# Side-chain requirements for a minibinder against an Algoriphagus PIN domain

A phenylalanine near the C-terminus marks the binding site on this PIN domain-containing protein from Algoriphagus. Around it lie other hydrophobic side chains and loops with accessible backbone groups. All structures and outcomes here are computed rather than measured, with each swap judged by how a structure prediction rates the resulting interface.

Target sequence: MVKIFLDTNVVIDLLGKRQPFFEDAKKFLILAQNGLARLFIAECSLGNLFYLAFEVYKIPQLEFSMHEFISICEIASSGKKVISQSLNSEFKDKEDGLQYYTALDNKMDFLITRDKKDFKYGYGKMPVLSPVEFFA

Starting 63-residue minibinder: NPLTPKGKIWKRQLDEAAERGGPPAVRRAFNRALDAAESKDEGREILEIFAVVDREALERANQ

A model of the two together, with the target as the first chain:
């Protein structure tokens, strides 16, 4: 089954129903709910996800939305290797590097992000698409 | 894994799209096939074919 990795900002779009981005992002949930694909987020991103969702964006009814999301989405784990890969990479944002190498280490078929430029330094090892490009 | 008879047709369609129009054409062909899928098993196979074709295109660009 195809493995699709969602970056933190796509997850925030889903949790916050942020228009217009929500419309294509929600289609990933539909794929997973129908058993067509498996969705993943990085374990190392959960702290940042919680901070952004609860403290920065203050998403209403987030406890409910988070429970629903986690019932559909799986968690991709990484170890010291991913930390070293990100630190030694050309990624300017080392958090983006952590996500990229977590996805790569877990053999994801796609990484989904609205900000492809942020992942250009990992270019060529794994397909990186926006939700709009995936659902064109 | 071996493709179903329909899977062979989808693979050919996506490969031909890659040759004519690159990644944007492949993504359009993938979405047309997915929208027309008659079952969850077909949808699953179409998605797997898309992942293969898109990865192959990426690998060629990096050679």
């Amino acid at each position: 089954m195809v493995k699709i990795f969602l970056d933190t900002n796509v997850v925030i779009d889903l949790l916050g129903k942020r228009q217009p981005f929500f419309e294509d992002a929600k289609k990933f949930l539909i794929l997973a709910q129908n058993g067509l694909a498996r969705l993943f987020i990085a374990e190392c991103s959960l702290g940042n996800l919680f901070y952004l969702a609860f403290e920065v964006y203050k998403i209403p009814q987030l406890e409910f939305s988070m429970h629903e999301f986690i019932s559909i989405c799986e968690i991709a784990s990484s170890g010291k290797k991913v930390i070293s890969q990100s630190l030694n990479s050309e990624f300017k944002d080392k958090e983006d590097g952590l996500q990229y190498y977590t996805a790569l280490d877990n053999k994801m078929d796609f990484l989904i992000t609205r900000d492809k430029k942020d992942f250009k330094y990992g270019y060529g090892k794994m397909p990186v698409l926006s939700p709009v490009e995936f659902f064109a | 894994n071996p493709l179903t008879p329909k899977g062979k047709i989808w693979k050919r369609q996506l490969d031909e799209a890659a040759e004519r129009g690159g990644p944007p054409a492949v993504r359009r062909a993938f979405n047309r096939a997915l929208d027309a899928a008659e079952s969850k098993d077909e949808g699953r196979e179409i998605l797997e074919i898309f992942a293969v074709v898109d990865r192959e295109a990426l690998e060629r660009a990096n050679q």

The binder lays its third helix across target Leu36, Phe110 and Pro127, while its second helix meets the region around target Phe134. Each round makes one swap in the current lead, the best binder so far.

## 1. R27T

R27T, in the second helix, is predicted to be tolerated. Arg27 forms a salt bridge with target Glu133 and touches Leu129, but sits near the like-charged Lys116. Threonine exchanges all this for contact with target Phe134, suggesting that the bridge is dispensable. The starting design remains the current lead.

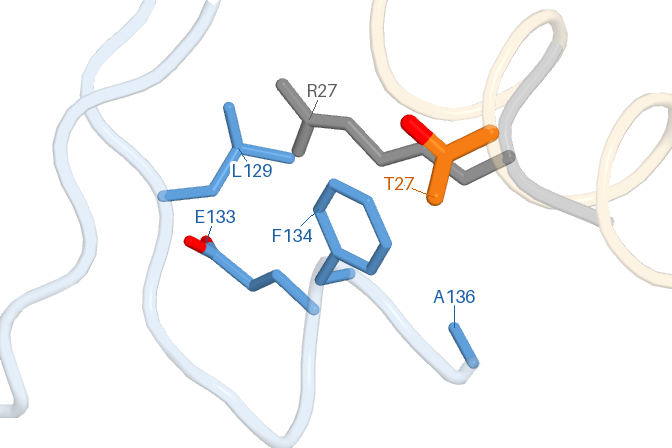
R27T, with the old side chain in gray, the new one in orange, and target Leu129, Glu133 and Phe134 in blue. These views use one predicted model apiece and draw its polar contacts as dashes; the description keeps to bonds found in a majority of the models.

## 2. F50N

With F50N, in the third helix, computed binding goes down sharply. Phe50 rests against target Phe110 and Phe134, which the small, polar asparagine hardly reaches. Lost aromatic packing is the likely cause, although binder Arg27 and Arg55 also lose contacts. The swap is discarded.

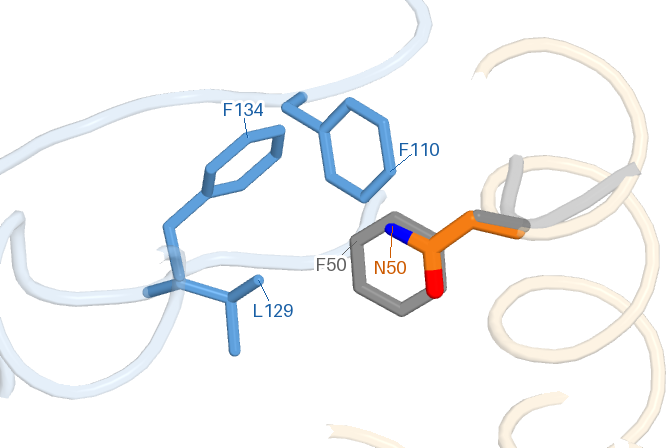
F50N beside target Phe110, Leu129 and Phe134.

## 3. P23L

P23L, in the second helix, is predicted to be advantageous and joins the current lead. Neither residue makes lasting contact with the target, and binder Leu58 loses its contact with target Gly124, so the contacts do not explain the gain.

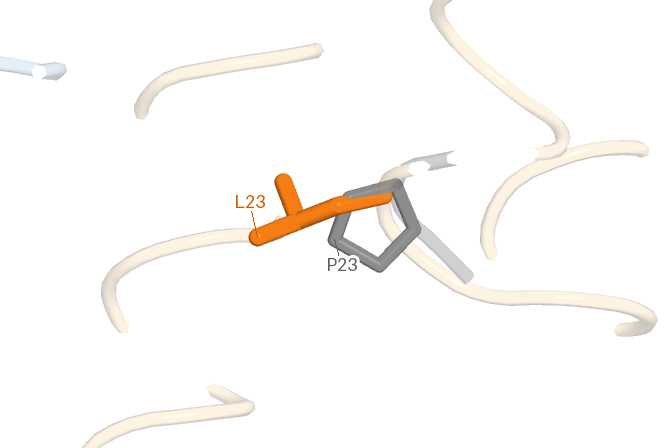
P23L, with no target residue close enough to draw.

## 4. I9R

Predicted affinity is about the same after I9R, in the first helix. Neither side chain engages the target steadily. Binder Leu58 regains target Gly124 without evident benefit, and Ile9 stays.

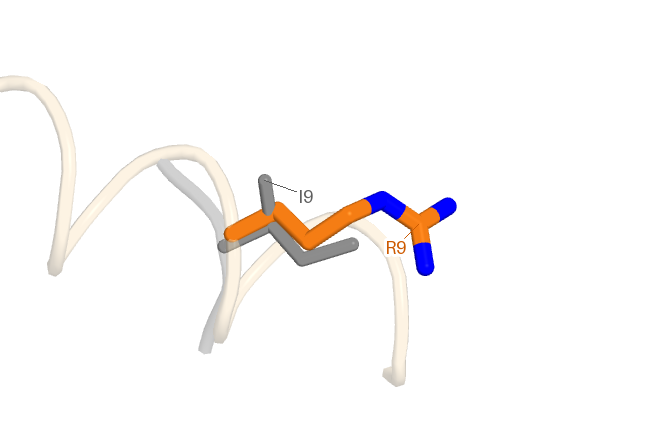
I9R, with no target residue within drawing range.

## 5. R55D

R55D, in the third helix, is predicted to be severely damaging and is dropped. Arg55 hydrogen-bonds to the backbone of target Lys125 and lies against Pro127; with aspartate, the binder cannot be placed confidently. A short, acidic side chain probably cannot replace a long hydrogen-bond donor, especially near target Asp109.

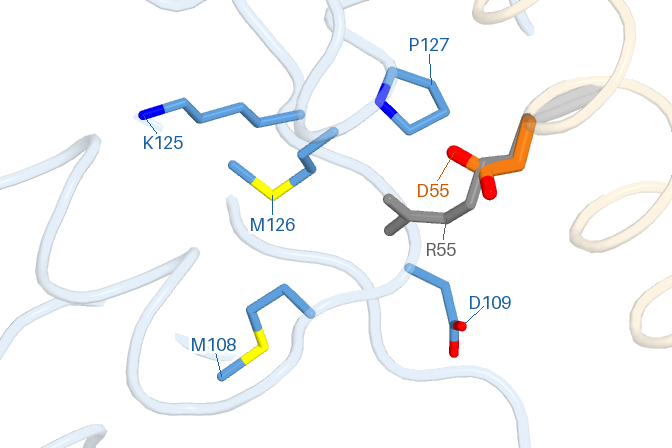
R55D beside target Met108, Asp109, Lys125 and Pro127.

## 6. D54Y

The modelled interface improves with D54Y, in the third helix. Aspartate touches only target Phe110, whereas tyrosine also reaches Pro127 and Leu129, and its ring plausibly suits this nonpolar patch better than a charge does. Meanwhile, binder Arg27 loses its salt bridge and its proximity to target Lys116, and binder Asn31 loses a hydrogen bond to target Ala136. The current lead now carries P23L and D54Y.

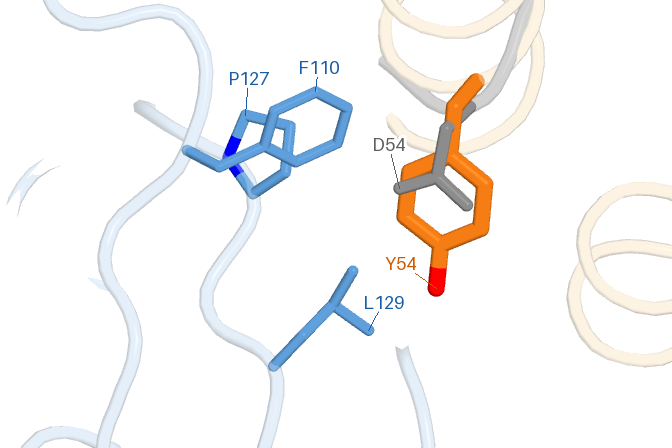
D54Y beside target Phe110, Pro127 and Leu129.

## 7. N31P

Predicted affinity is lower with N31P, in the second helix, so asparagine stays. Asn31 hydrogen-bonds to the backbone of target Phe134 and touches Phe135 and Ala136; proline retains only Phe135. It probably fits the target's tail less well than the compact amide, and may also strain the helix.

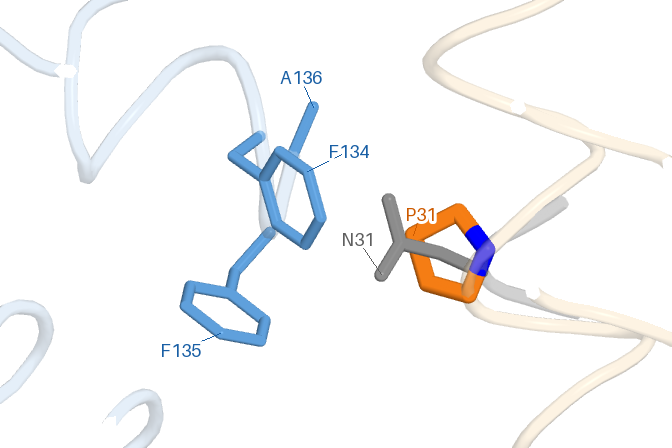
N31P beside target Phe134, Phe135 and Ala136.

## 8. L47H

L47H, in the third helix, sends computed binding steeply down and is rejected. Leu47 nestles among target Leu31, Leu36 and Phe134, while the histidine variant yields no reliable binding arrangement. This hydrophobic cluster appears poorly suited to a polar ring.

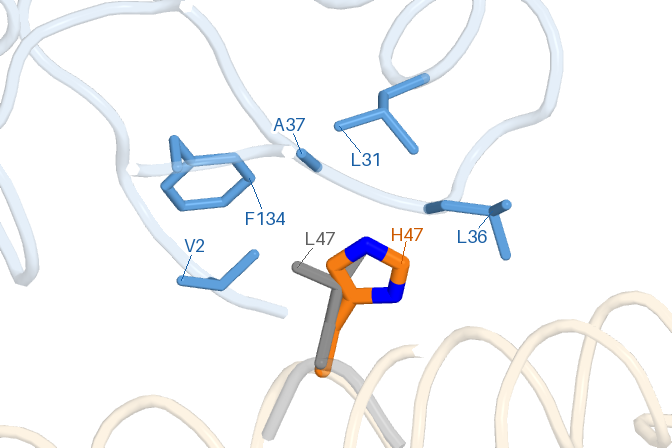
L47H among target Val2, Leu31, Leu36, Ala37 and Phe134.

## 9. R27S

R27S leaves computed binding essentially level and is not adopted. Arginine's packing against target Glu133 gives way to a serine hydrogen bond with that residue's backbone, while contacts elsewhere shift in both directions. As with threonine, the position seems undemanding.

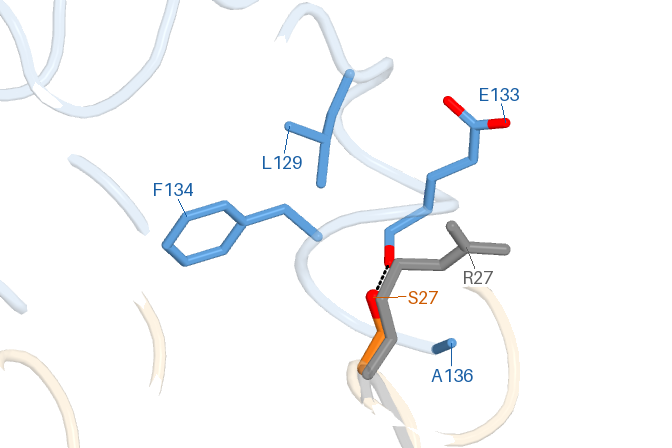
R27S near target Leu129, Glu133, Phe134 and Ala136.

## 10. R44K

The third-helix swap R44K is predicted to be tolerated. Lysine gives up arginine's hydrogen bond to the backbone of target Gly35, keeps Leu36 and adds Met1. The bond may be minor, or the new contact may offset its loss. The current lead is unchanged.

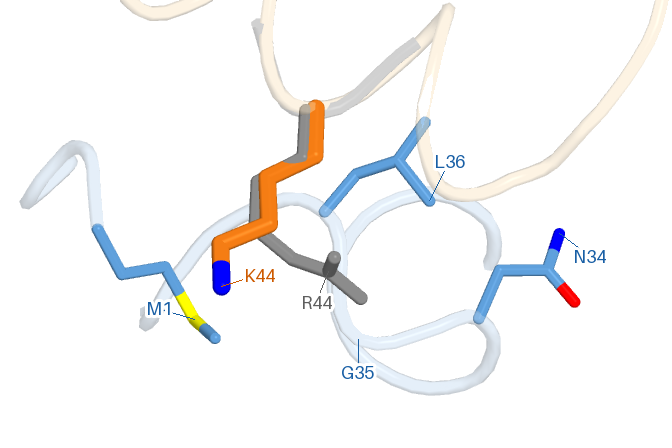
R44K beside target Met1, Gly35 and Leu36.

## 11. F50V

With F50V, the modelled interface deteriorates markedly, and Phe50 is retained. Where phenylalanine spans target Phe110 and Phe134, valine only grazes Phe110. Binder Lys40 and Leu47 also lose some packing. Together with F50N, this suggests that the position needs reach or aromatic shape as well as hydrophobicity.

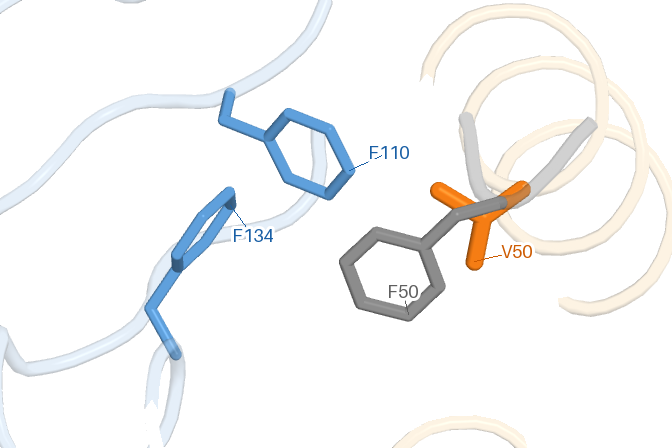
F50V facing target Phe110 and Phe134.

## 12. K40Y

Predicted affinity hardly moves with K40Y, early in the third helix. Both side chains lie against target Asn34 and Leu36, and tyrosine adds a hydrogen bond to Asn34. Such a bond may gain little over one made with water. Lys40 stays.

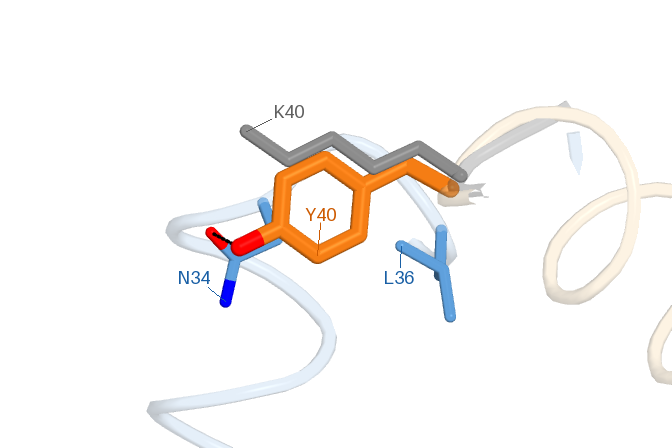
K40Y beside target Asn34 and Leu36.

## 13. N31H

N31H is predicted to be damaging and is set aside. Histidine preserves the hydrogen bond to the backbone of target Phe134, adds one to that of Ala136, and touches both residues and Phe135. These contacts do not explain the decline, though the ring may fit less comfortably than asparagine's amide.

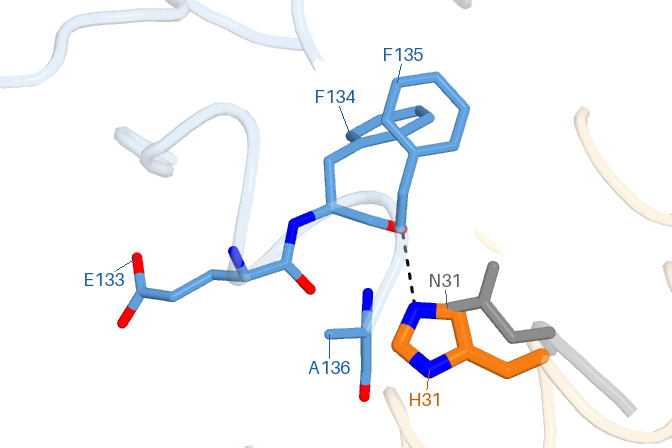
N31H beside target Glu133, Phe134, Phe135 and Ala136.

## 14. N62D

Computed binding holds steady with N62D, at the end of the third helix. Both residues merely brush target Tyr123 and Gly124, so the new charge probably sits too far out to matter. The swap is not carried forward.

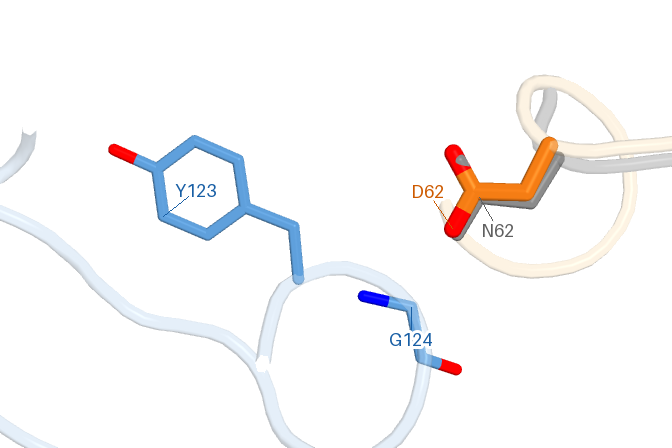
N62D near target Tyr123 and Gly124.

## 15. Y54V

Predicted affinity is much lower after Y54V. Valine still meets target Phe110 and Pro127 but misses Leu129, as aspartate does. Covering the whole patch with a large side chain therefore seems to be the advantage of tyrosine, which remains in place.

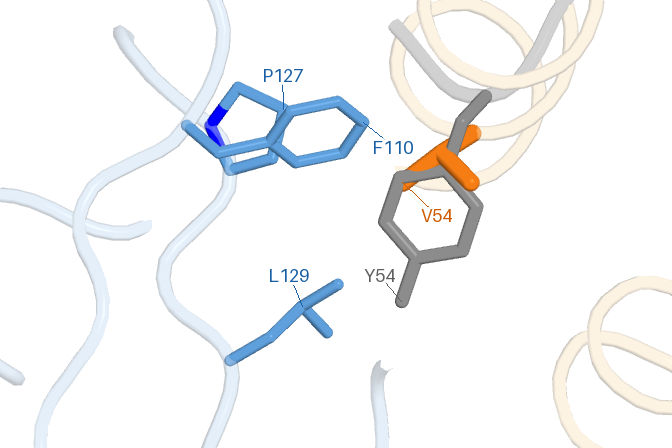
Y54V facing target Phe110, Pro127 and Leu129.

## 16. E48Q

E48Q, in the third helix, is predicted to be tolerated but is not kept. Glutamine maintains contact with target Val2 and loses the hydrogen bond to the backbone of Met1, while binder Leu47 shifts its packing. Neither that bond nor the negative charge appears essential.

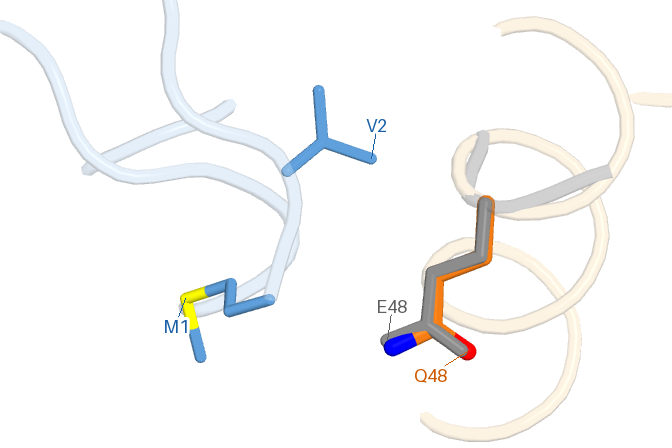
E48Q beside target Met1 and Val2.

## 17. N31Y

Computed binding goes down with N31Y, and the current lead stands. Tyrosine keeps contact with target Phe135 and Ala136 but lacks the hydrogen bond to Phe134. Since histidine retains that bond and also fares worse, asparagine's size and geometry are a likelier explanation than the bond alone.

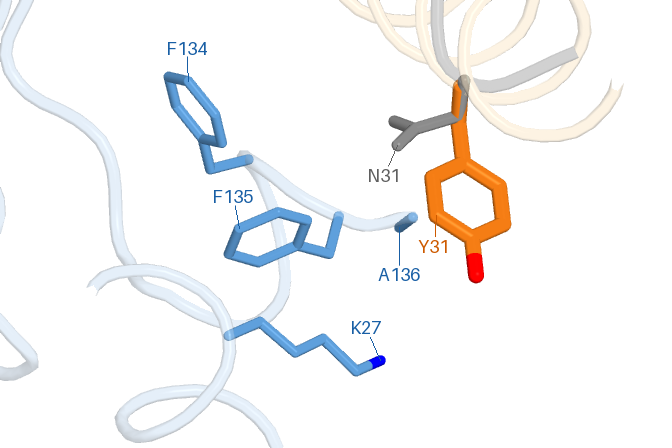
N31Y near target Lys27, Phe134, Phe135 and Ala136.

## 18. L34F

L34F, in the second helix, leaves predicted affinity much as it is. Phenylalanine settles against target Leu31 and Leu36, which leucine only skims, but binder Leu47 loses target Leu31. Packing may simply be redistributed, and the swap is not adopted.

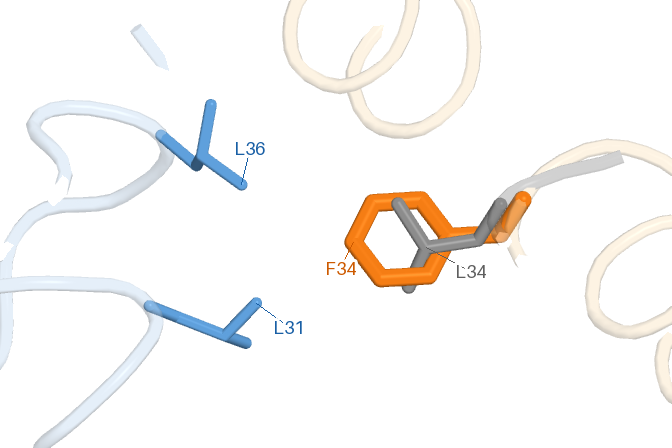
L34F beside target Leu31 and Leu36.

## What the target wants from a binder

The best design combines P23L and D54Y, and its predicted affinity is far higher than that of the starting binder.

Final sequence: NPLTPKGKIWKRQLDEAAERGGLPAVRRAFNRALDAAESKDEGREILEIFAVVYREALERANQ

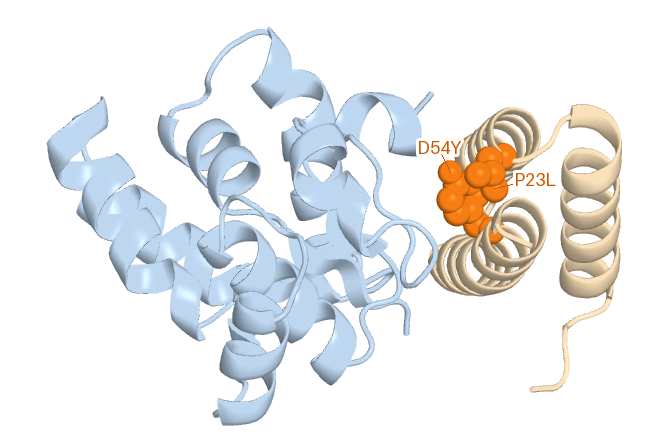
The final complex, with the target in pale blue, the binder in pale orange, and the side chains changed by P23L and D54Y as orange spheres.

The predictions favor a hydrophobic face on the binder's third helix, with side chains large enough to reach their partners. Leucine at 47 meets target Leu31, Leu36 and Phe134; phenylalanine at 50 spans target Phe110 and Phe134; and tyrosine at 54 covers target Phe110, Pro127 and Leu129. On either side, they favor hydrogen bonds to the target backbone from a long, positive arginine at 55 and a compact asparagine at 31. Leucine is preferred to proline at 23, for reasons the contacts do not reveal.

Binder positions 9, 27, 34, 40, 44, 48 and 62 accept the swaps tried without clear gain, while binder Phe30, Ala51 and Leu58 touch the target but remain untested. The predictions argue against small side chains at 50 or 54, a polar ring at 47, an acid at 55, and proline or aromatic rings at 31.